Biochemist: The target is a DUF4258 domain-containing protein from the Microgenomates group.

Target sequence: MNNKYGGLIWTDHVLSRMQERDIKQSDVLAAWRNPDSSRYNRSKRNWTYIRDFGKQKIGIIAKKNENNEWIMLSVWLKE

Starting antibody Fv: VH: QVQLVESGPALVKPTQTLTLTCSFSGFSASTSGGDVSWIRQPPGKALEWLALIFGNHAKFYSSSLKTRLTISKDTSKSQVVLTMTNMDPVDTATYYCARPGPPDGHYDSSFALWGRGTLVTVSS VL: QPVLTQPPSASGTPGQRVTISCSGSSSNIGRDSVSWYQQVPGTAPKLLIYGNNKRPSGVPDRFSGSKSATSASLAISGLQSEDEADYYCAAEDNSGTILTVFGGGTKLTVL

Folding the sequences together gives this model.
């Protein structure tokens, strides 16, 4: 898994959690790029994205940093 | 059958702002707008990627043209809009909109569906 | 200079096998999938190859793609006169923010 991939910067922490839970980077990209819902949290200045693929549901927290780069902060999966 | 159609002026004067619209035709009024990219091609020259907007409205721009470009999406109209400021004769090109990904892919950067293109001439 | 390097031209006779190279780097081809486009003059580009070596429906199997390290190759076997066109490779480049990069194009002439 790559730290810069698909228009996002992936922290080592997020990639480690994804590997532990067998979450594929490609599935997370699909959920982030084309979510079913999104919500901005003004206090934390980040976004929550959710996509339901039917067999699995992926949730994402991401933000733009001061250099206008997208950072993947958190990922979860529910089957 | 889904089609992309570019619309905008055929002629622009130097320093003016170009506004191009990519409309989806042959589909229902869905909010699934997906990903759309703009690519241009000067006459007789190579393809040049300009900008991309994802379904989540995240936006990405060519680094060399970043300060001149704005891309946006109007999901209610099934349209994506590109503006390019301070046009110059070297910006004369056919402008294409395209959708990333094959019909069965969801994150591939390939452009499976292209509009027919619109020629924009920038002339003093 | 284009980020992906292609020969500016290629040629062959009907029935021959022709290859078109695409040279990139570890930030693009070395990391990400390559796609190839055919452009007949006066028309929009058409996707020939995606995912390094996959063909969309309707593309003949005489078109094939391959990738090794930071380079890619498009092969056309059984060359036909209608294959005379411009050919472009493309990939994502992740050396900074996301960018799609195209090769400079190869004009294929069928002799």
């Amino acid at each position: 898994m790559n730290n810069k991939y698909g228009g996002l910067i992936w922290t080592d922490h997020v990639l480690s959690r994804m590997q532990e839970r067998d979450i594929k980077q490609s599935d997370v990209l699909a959920a982030w790029r084309n979510p079913d819902s999104s919500r901005y949290n003004r206090s934390k200045r980040n976004w929550t994205y959710i996509r339901d693929f039917g067999k699995q549901k992926i949730g994402i927290i991401a933000k733009k940093n001061e250099n206008n780069e997208w950072i993947m902060l958190s990922v979860w999966l529910k089957e | 059958q889904v089609q992309l159609v570019e619309s905008g002026p055929a002629l622009v004067k130097p320093t003016q702002t170009l506004t191009l619209t990519c409309s989806f035709s042959g589909f229902s009024a869905s909010t699934s707008g997906g990903d759309v990219s703009w690519i241009r091609q000067p006459p007789g020259k190579a393809l040049e990627w300009l900008a991309l907007i994802f379904g989540n409205h995240a936006k990405f721009y060519s680094s060399s043209l970043k300060t001149r470009l704005t891309i946006s999406k109007d999901t209610s109209k099934s349209q994506v809009v590109l503006t390019m400021t301070n046009m110059d004769p070297v910006d004369t090109a056919t402008y294409y909109c395209a959708r990333p990904g094959p019909p069965d892919g969801h994150y591939d950067s390939s452009f499976a569906l292209w509009g027919r293109g619109t020629l924009v001439t920038v002339s003093s | 200079q284009p980020v992906l390097t292609q020969p500016p031209s290629a040629s062959g006779t009907p029935g021959q096998r022709v290859t078109i190279s695409c040279s990139g780097s570890s930030s693009n081809i070395g990391r990400d999938s390559v796609s190839w486009y055919q452009q007949v003059p006066g028309t929009a580009p058409k996707l020939l190859i995606y995912g390094n070596n996959k063909r969309p429906s309707g593309v003949p199997d005489r078109f094939s793609g391959s990738k090794s390290a930071t380079s890619a190759s498009l092969a056309i076997s059984g060359l036909q006169s209608e294959d005379e066109a411009d050919y472009y490779c493309a990939a994502e480049d992740n050396s900074g923010t996301i960018l799609t990069v195209f090769g400079g194009g190869t004009k294929l002439t069928v002799l």

Structural biologist: All structures and binding effects discussed here are computed predictions, not experimental measurements.

Biochemist: Numbering sequentially along each chain, what does heavy F60E with light D32L do?

Structural biologist: It is predicted to impair binding severely. Heavy Phe60, in CDR-H2, rests against target Gly7 and Trp32, while light Asp32, in CDR-L1, only grazes target Tyr5. The mutant cannot be placed reliably. A charge replacing a ring beside tryptophan is the likelier problem, though the mutations are not separated.

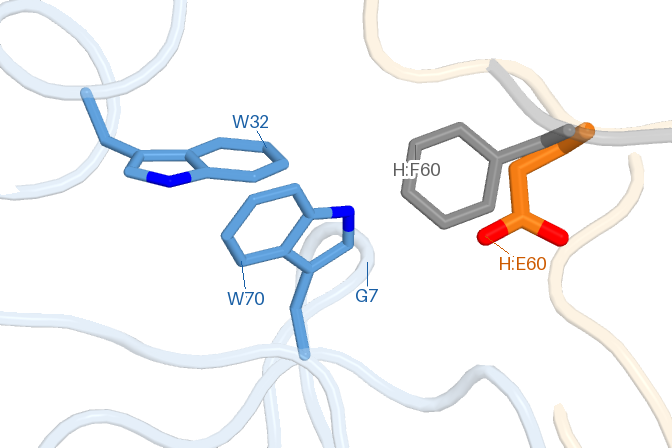
Heavy F60E near target Gly7, Trp32 and Trp70, with the old side chain gray, the new one orange and target residues blue. These views use one predicted model apiece and draw its polar contacts as dashes; the description keeps to bonds found in a majority of the models.

Biochemist: What about heavy A58K/Y107F?

Structural biologist: This mutant is predicted to bind far more weakly. Heavy Ala58 in CDR-H2 sits against target Trp32 and Trp70, and heavy Tyr107 in CDR-H3 against target Arg33. No dependable complex emerges afterwards. A long, charged lysine may fit poorly by the tryptophans, but the lost tyrosine hydroxyl could also matter.

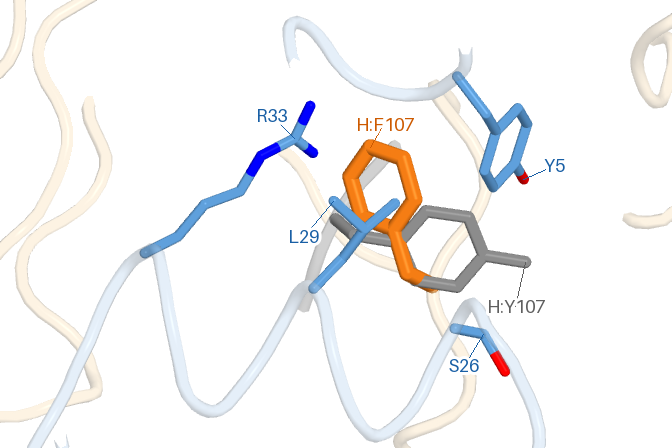
Heavy Y107F with target Tyr5, Ser26, Leu29 and Arg33.

Biochemist: And heavy D35E with light T100L?

Structural biologist: The pair is predicted to improve binding and becomes the incumbent. Heavy Asp35 in CDR-H1 hydrogen-bonds to target Asn34, which glutamate merely brushes. Light position 100 in CDR-L3 makes no lasting contact either way. Elsewhere, heavy Gly55 gains a backbone hydrogen bond to target Asn34, and target Tyr5 gains packing from light Arg31 and a hydrogen bond from light Asp32. The benefit may therefore come from loops settling differently.

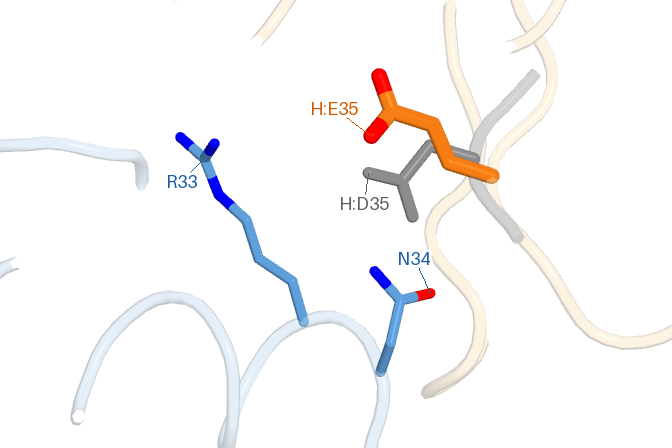
Heavy D35E beside target Arg33 and Asn34.

Biochemist: How does heavy H106Y with light N94E compare?

Structural biologist: It is predicted to be neutral, so the incumbent stays. Heavy His106 in CDR-H3 skims target Ala30, whereas tyrosine lies against both Asp27 and Ala30. At light position 94 in CDR-L3, glutamate preserves the packing on target Tyr5 and the hydrogen bond to the Gly6 backbone. Heavy Glu35 gains a backbone hydrogen bond with target Asn34, but light Arg31 and Asp32 stop packing against target Tyr5, so gains and losses may cancel.

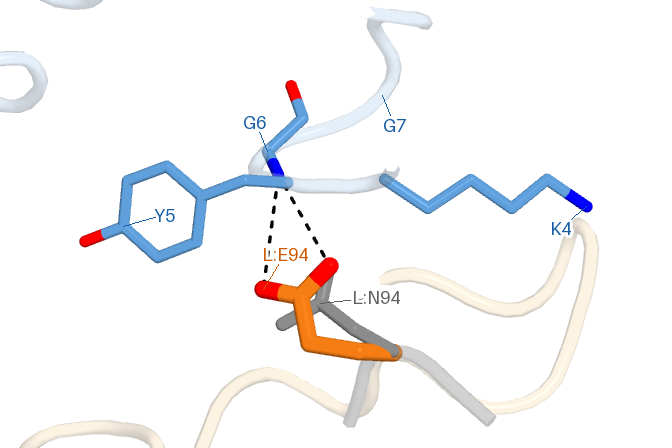
Light N94E with target Lys4, Tyr5, Gly6 and Gly7.

Biochemist: What happens with light D32I/E92L?

Structural biologist: It is predicted to be strongly deleterious. Light Ile32 still touches target Tyr5 but cannot hydrogen-bond through its side chain. Leucine removes the salt bridge from light Glu92, in CDR-L3, to target Arg33, and light Arg31 loses its packing on target Tyr5. Heavy Glu35 now pairs with target Arg33, apparently without making up for the lost polar contacts.

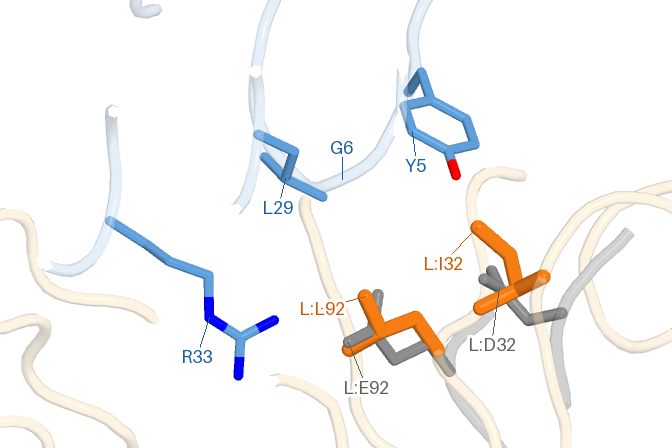
Light D32I/E92L with target Tyr5, Gly6, Leu29 and Arg33.

Biochemist: And light D32A/E92P, at the same positions?

Structural biologist: This one is predicted to bind more weakly than the incumbent. Neither new residue holds a target contact, so the hydrogen bond to target Tyr5 and the salt bridge to Arg33 both go, along with light Arg31's packing. Proline may also distort CDR-L3, although the contacts don't explain why the drop is smaller than with isoleucine and leucine.

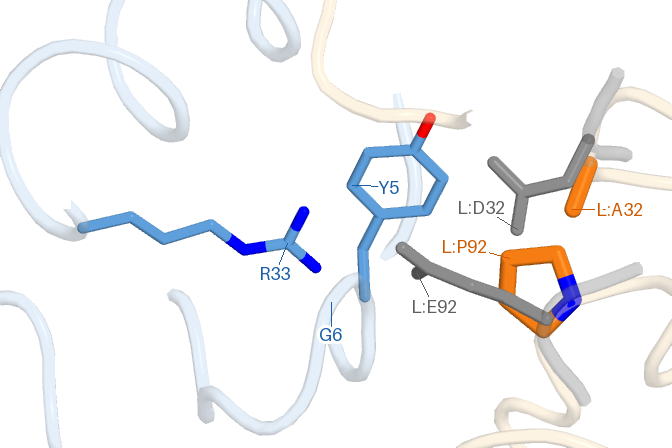
Light D32A/E92P with target Tyr5, Gly6 and Arg33.

Biochemist: What does heavy G33A/F60D do?

Structural biologist: It is predicted to impair binding greatly. Heavy position 33 in CDR-H1 loses only a faint touch on target Asn34. Aspartate at heavy 60 gives up the packing against target Gly7 and Trp32, and heavy Ala58 comes off target Trp70. Both mutants with an acid at heavy 60 fare badly, suggesting that this patch needs nonpolar cover.

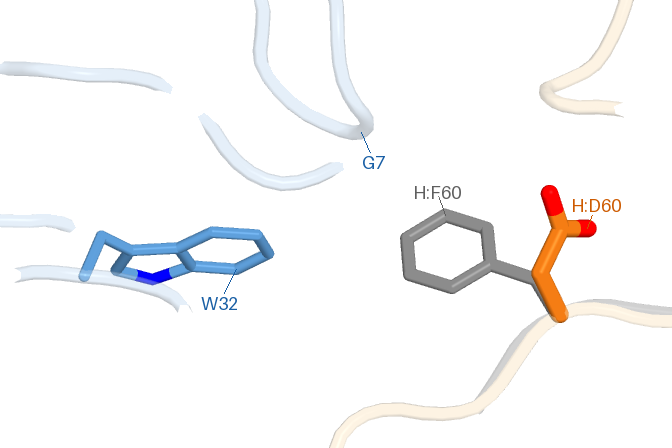
Heavy F60D beside target Gly7 and Trp32.

Biochemist: How about heavy G34A/G55D?

Structural biologist: Much weaker binding is predicted. In the incumbent, heavy Gly34 in CDR-H1 lies just within reach of target Asn34, and heavy Gly55 in CDR-H2 hydrogen-bonds through its backbone to target Arg33 and Asn34. The mutant's placement is uncertain, but where backbones approach so closely, added side chains could crowd the interface or reshape the loops.

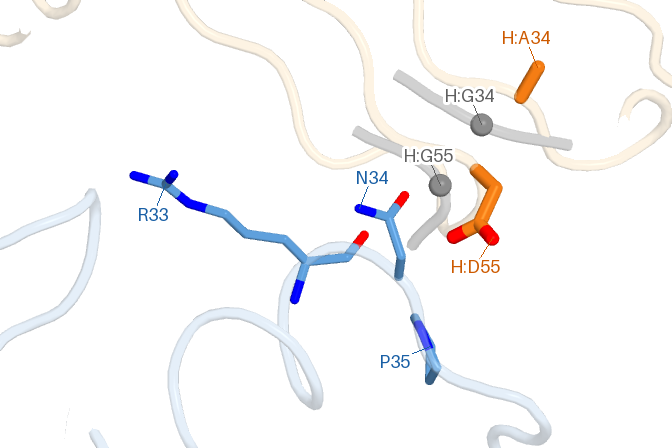
Heavy G34A/G55D laid onto the earlier design's pose, with target Arg33, Asn34 and Pro35.

Biochemist: And heavy G34S/F54I?

Structural biologist: That combination is predicted to be highly deleterious. Heavy Phe54 in CDR-H2 lies against target Trp32 and Arg33, and branched isoleucine probably cannot replace its flat face. Serine also adds bulk to CDR-H1 near target Asn34. With no trustworthy model of the complex, either could be responsible.

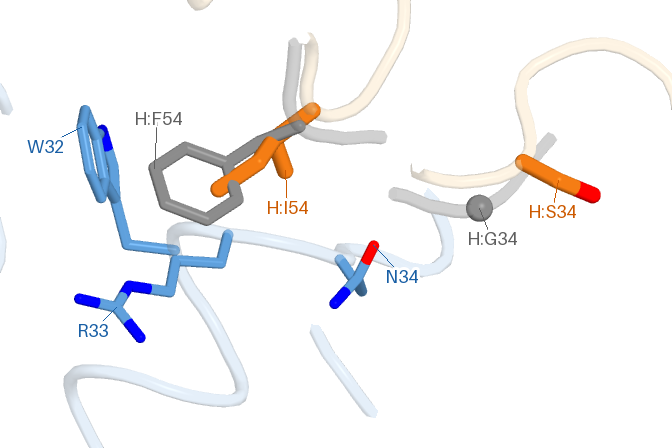
Heavy G34S/F54I laid onto the earlier design's pose, with target Trp32, Arg33 and Asn34.

Biochemist: What comes of heavy F54D with light D32M?

Structural biologist: The mutant is predicted to bind much more weakly, and its docking is unresolved. Aspartate might seem a partner for target Arg33, but it removes the ring that covers both that arginine and Trp32. Methionine, meanwhile, lacks the carboxylate that light Asp32 offers target Tyr5. Both losses may count.

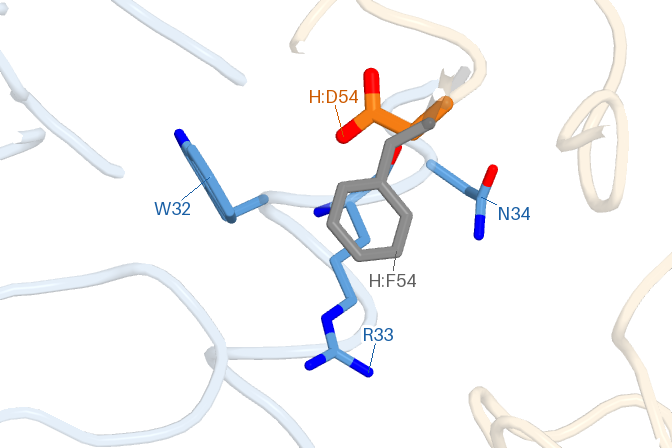
Heavy F54D superimposed on the earlier design's pose, with target Trp32, Arg33 and Asn34.

Biochemist: What about heavy G34S/A58F?

Structural biologist: A large impairment of binding is predicted, again without a reliable complex. Phenylalanine suits target Trp32 and Trp70 chemically, but heavy Ala58 already reaches them with just a methyl group, so there may be no room for a ring. The serine replacing heavy Gly34, near target Asn34, is also a suspect.

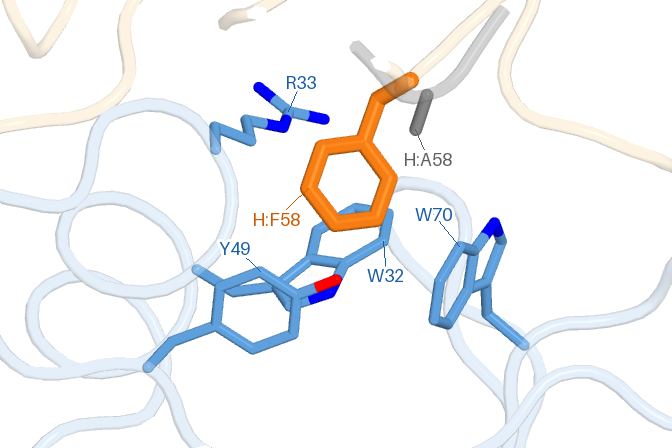
Heavy A58F laid onto the earlier design's pose, with target Trp32, Arg33, Tyr49 and Trp70.

Biochemist: How does heavy H106R with light R31S fare?

Structural biologist: It is predicted to bind more tightly, and both mutations join the incumbent. Heavy Arg106 makes no persistent contact where histidine grazes target Ala30. In the previous incumbent, light Arg31 in CDR-L1 hydrogen-bonds to target Asn3 and leans on Tyr5, whereas serine scarcely reaches that tyrosine. Light Asp32 also loses its hydrogen bond to it. These are all losses, so the contacts don't explain the gain.

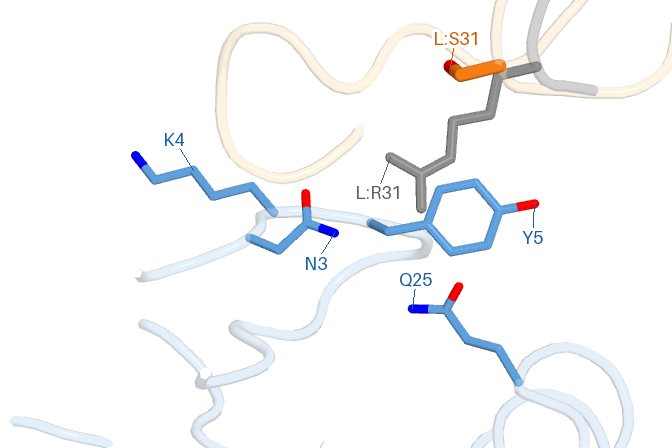
Light R31S with target Asn3, Lys4, Tyr5 and Gln25.

Biochemist: And light S31R/D32S?

Structural biologist: Binding is predicted to be essentially unchanged, and the incumbent is kept. The restored light Arg31 hydrogen-bonds to target Asn3 and the Lys4 backbone. However, light Ser32 has less contact with target Tyr5 than aspartate does, and light Ile98 in CDR-L3 leaves target Gly7. This looks like an even trade.

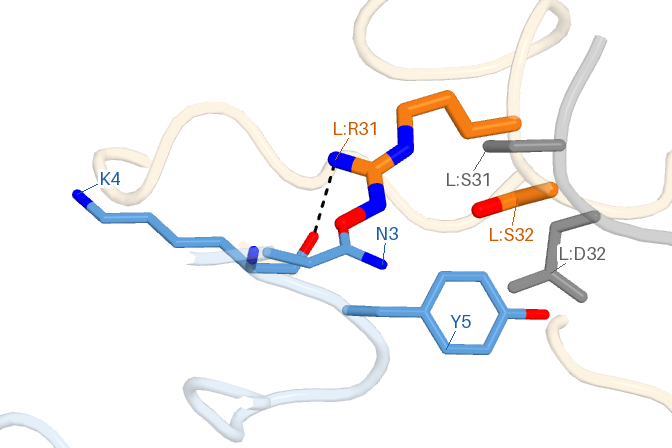
Light S31R/D32S with target Asn3, Lys4 and Tyr5.

Biochemist: What is the effect of light N94E/G96K?

Structural biologist: It is predicted to be deleterious. Light Glu94 retains asparagine's contacts with target Tyr5 and Gly6. Lysine at light 96 loses glycine's marginal touch on target Lys4, and light Ile98 slips off target Gly7. Since light N94E also appears in a neutral mutant, I suspect the lysine, which could alter the CDR-L3 turn or repel target Lys4, but it is not tested alone.

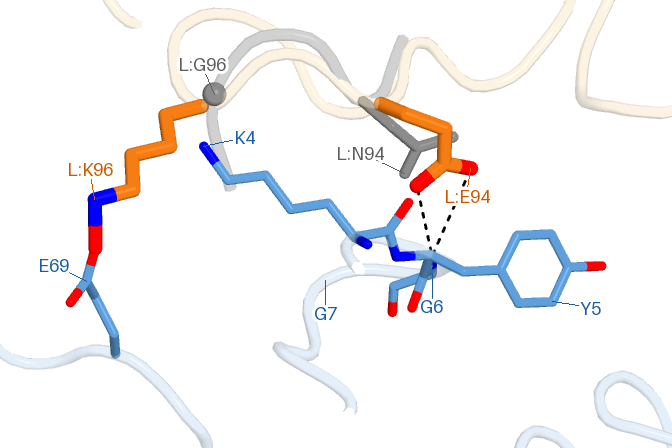
Light N94E/G96K with target Lys4, Tyr5, Gly6, Gly7 and Glu69.

Biochemist: What about heavy A58Y with light N94M?

Structural biologist: Together they are predicted to impair binding sharply, leaving no credible bound arrangement. Tyrosine is another large replacement for heavy Ala58 against target Trp32 and Trp70, which supports a size limit there. Methionine may add to the cost, since it lacks the amide of light Asn94, a hydrogen-bond partner of the target Gly6 backbone.

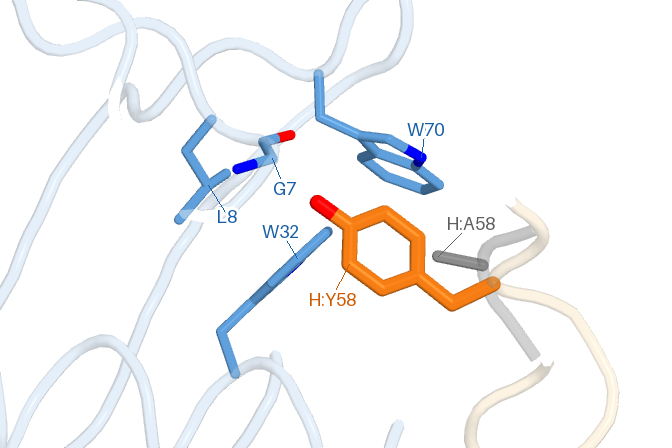
Heavy A58Y laid onto the earlier design's pose, with target Gly7, Leu8, Trp32 and Trp70.

Biochemist: And heavy G55A with light E92P?

Structural biologist: Far weaker binding is predicted. Heavy Ala55 keeps the backbone hydrogen bond with target Arg33 and adds packing on Asn34, but light Pro92 abandons the salt bridge, and light Ile98 loses target Gly7. Target Arg33 instead gains a salt bridge from heavy Glu35 and a backbone hydrogen bond with heavy Asp108. Substitute partners again seem insufficient, though the alanine may contribute.

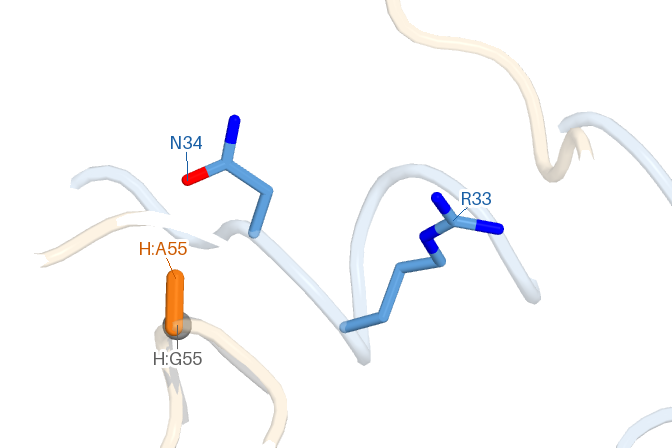
Heavy G55A beside target Arg33 and Asn34.

Biochemist: What does heavy K59E with light D32S do?

Structural biologist: The pair is predicted to be beneficial and is carried into the incumbent. Heavy position 59 in CDR-H2 has no stable target contact as either residue, and light Ser32 only brushes target Tyr5, where aspartate packs against it. The contacts offer no explanation. The charge reversal might suit a site bearing lysine and arginines, but neither mutation is isolated.

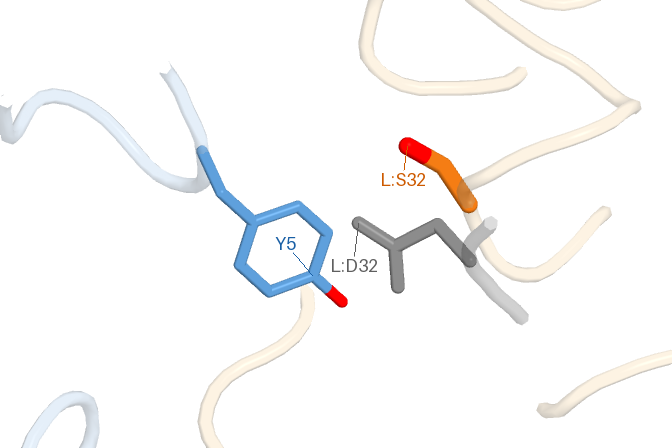
Light D32S beside target Tyr5.

Biochemist: How about heavy F54Y/G55S?

Structural biologist: It is predicted to bind more weakly, so the incumbent stands. Heavy Tyr54 keeps the packing on target Trp32 and Arg33 and adds a hydrogen bond to the arginine. Heavy Ser55 touches and hydrogen-bonds to target Asn34, but loses glycine's backbone pairing with target Arg33. That pairing may be worth more than the new polar contacts.

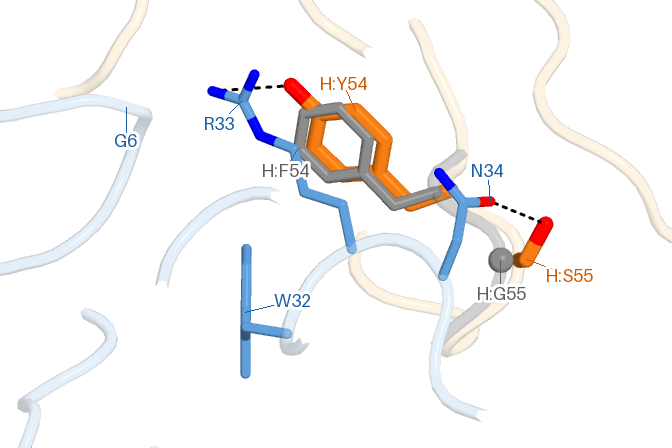
Heavy F54Y/G55S with target Gly6, Trp32, Arg33 and Asn34.

Biochemist: Which design comes out best overall?

Structural biologist: The one carrying heavy D35E/K59E/H106R and light R31S/D32S/T100L. It is predicted to bind far more tightly than the start, with a confidently modelled interface.

Its sequence is: VH: QVQLVESGPALVKPTQTLTLTCSFSGFSASTSGGEVSWIRQPPGKALEWLALIFGNHAEFYSSSLKTRLTISKDTSKSQVVLTMTNMDPVDTATYYCARPGPPDGRYDSSFALWGRGTLVTVSS VL: QPVLTQPPSASGTPGQRVTISCSGSSSNIGSSSVSWYQQVPGTAPKLLIYGNNKRPSGVPDRFSGSKSATSASLAISGLQSEDEADYYCAAEDNSGTILLVFGGGTKLTVL

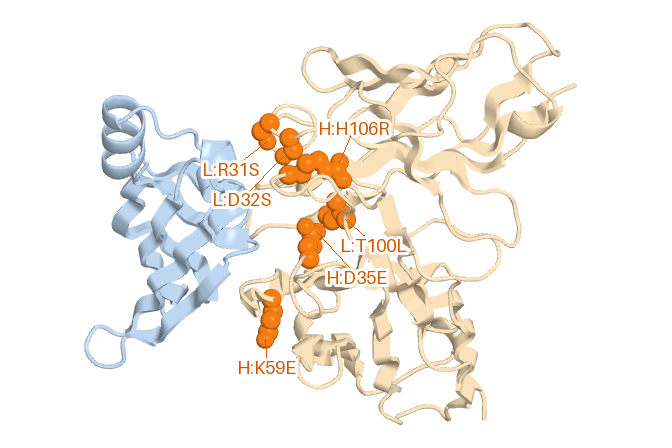
The whole final complex, with the target pale blue, the binder pale orange and side chains that differ from the start as orange spheres.

Biochemist: So what does this target want from a binder?

Structural biologist: The predictions favor preserving a core around target Trp32 and Arg33. In CDR-H2, that means phenylalanine at heavy 54 and 60, a small alanine at heavy 58 against target Trp32 and Trp70, and glycine at heavy 55 for backbone pairing. Heavy Asn56, never varied, hydrogen-bonds to the backbone of target Trp32 and Arg33, while heavy Tyr107 covers target Ser26, Leu29 and Ala30 on the helix.

On the light chain, they favor Glu92 for the salt bridge to target Arg33, with light Asn94 and Ile98 lying along target Lys4 to Gly7.

They disfavor acids replacing the phenylalanines, bulk at heavy 58, side chains at heavy 34 or 55, and leucine or proline at light 92, although all of this is inferred from paired mutations. The predicted gains come from changes around the core, and extra contacts alone are a poor guide to finding them.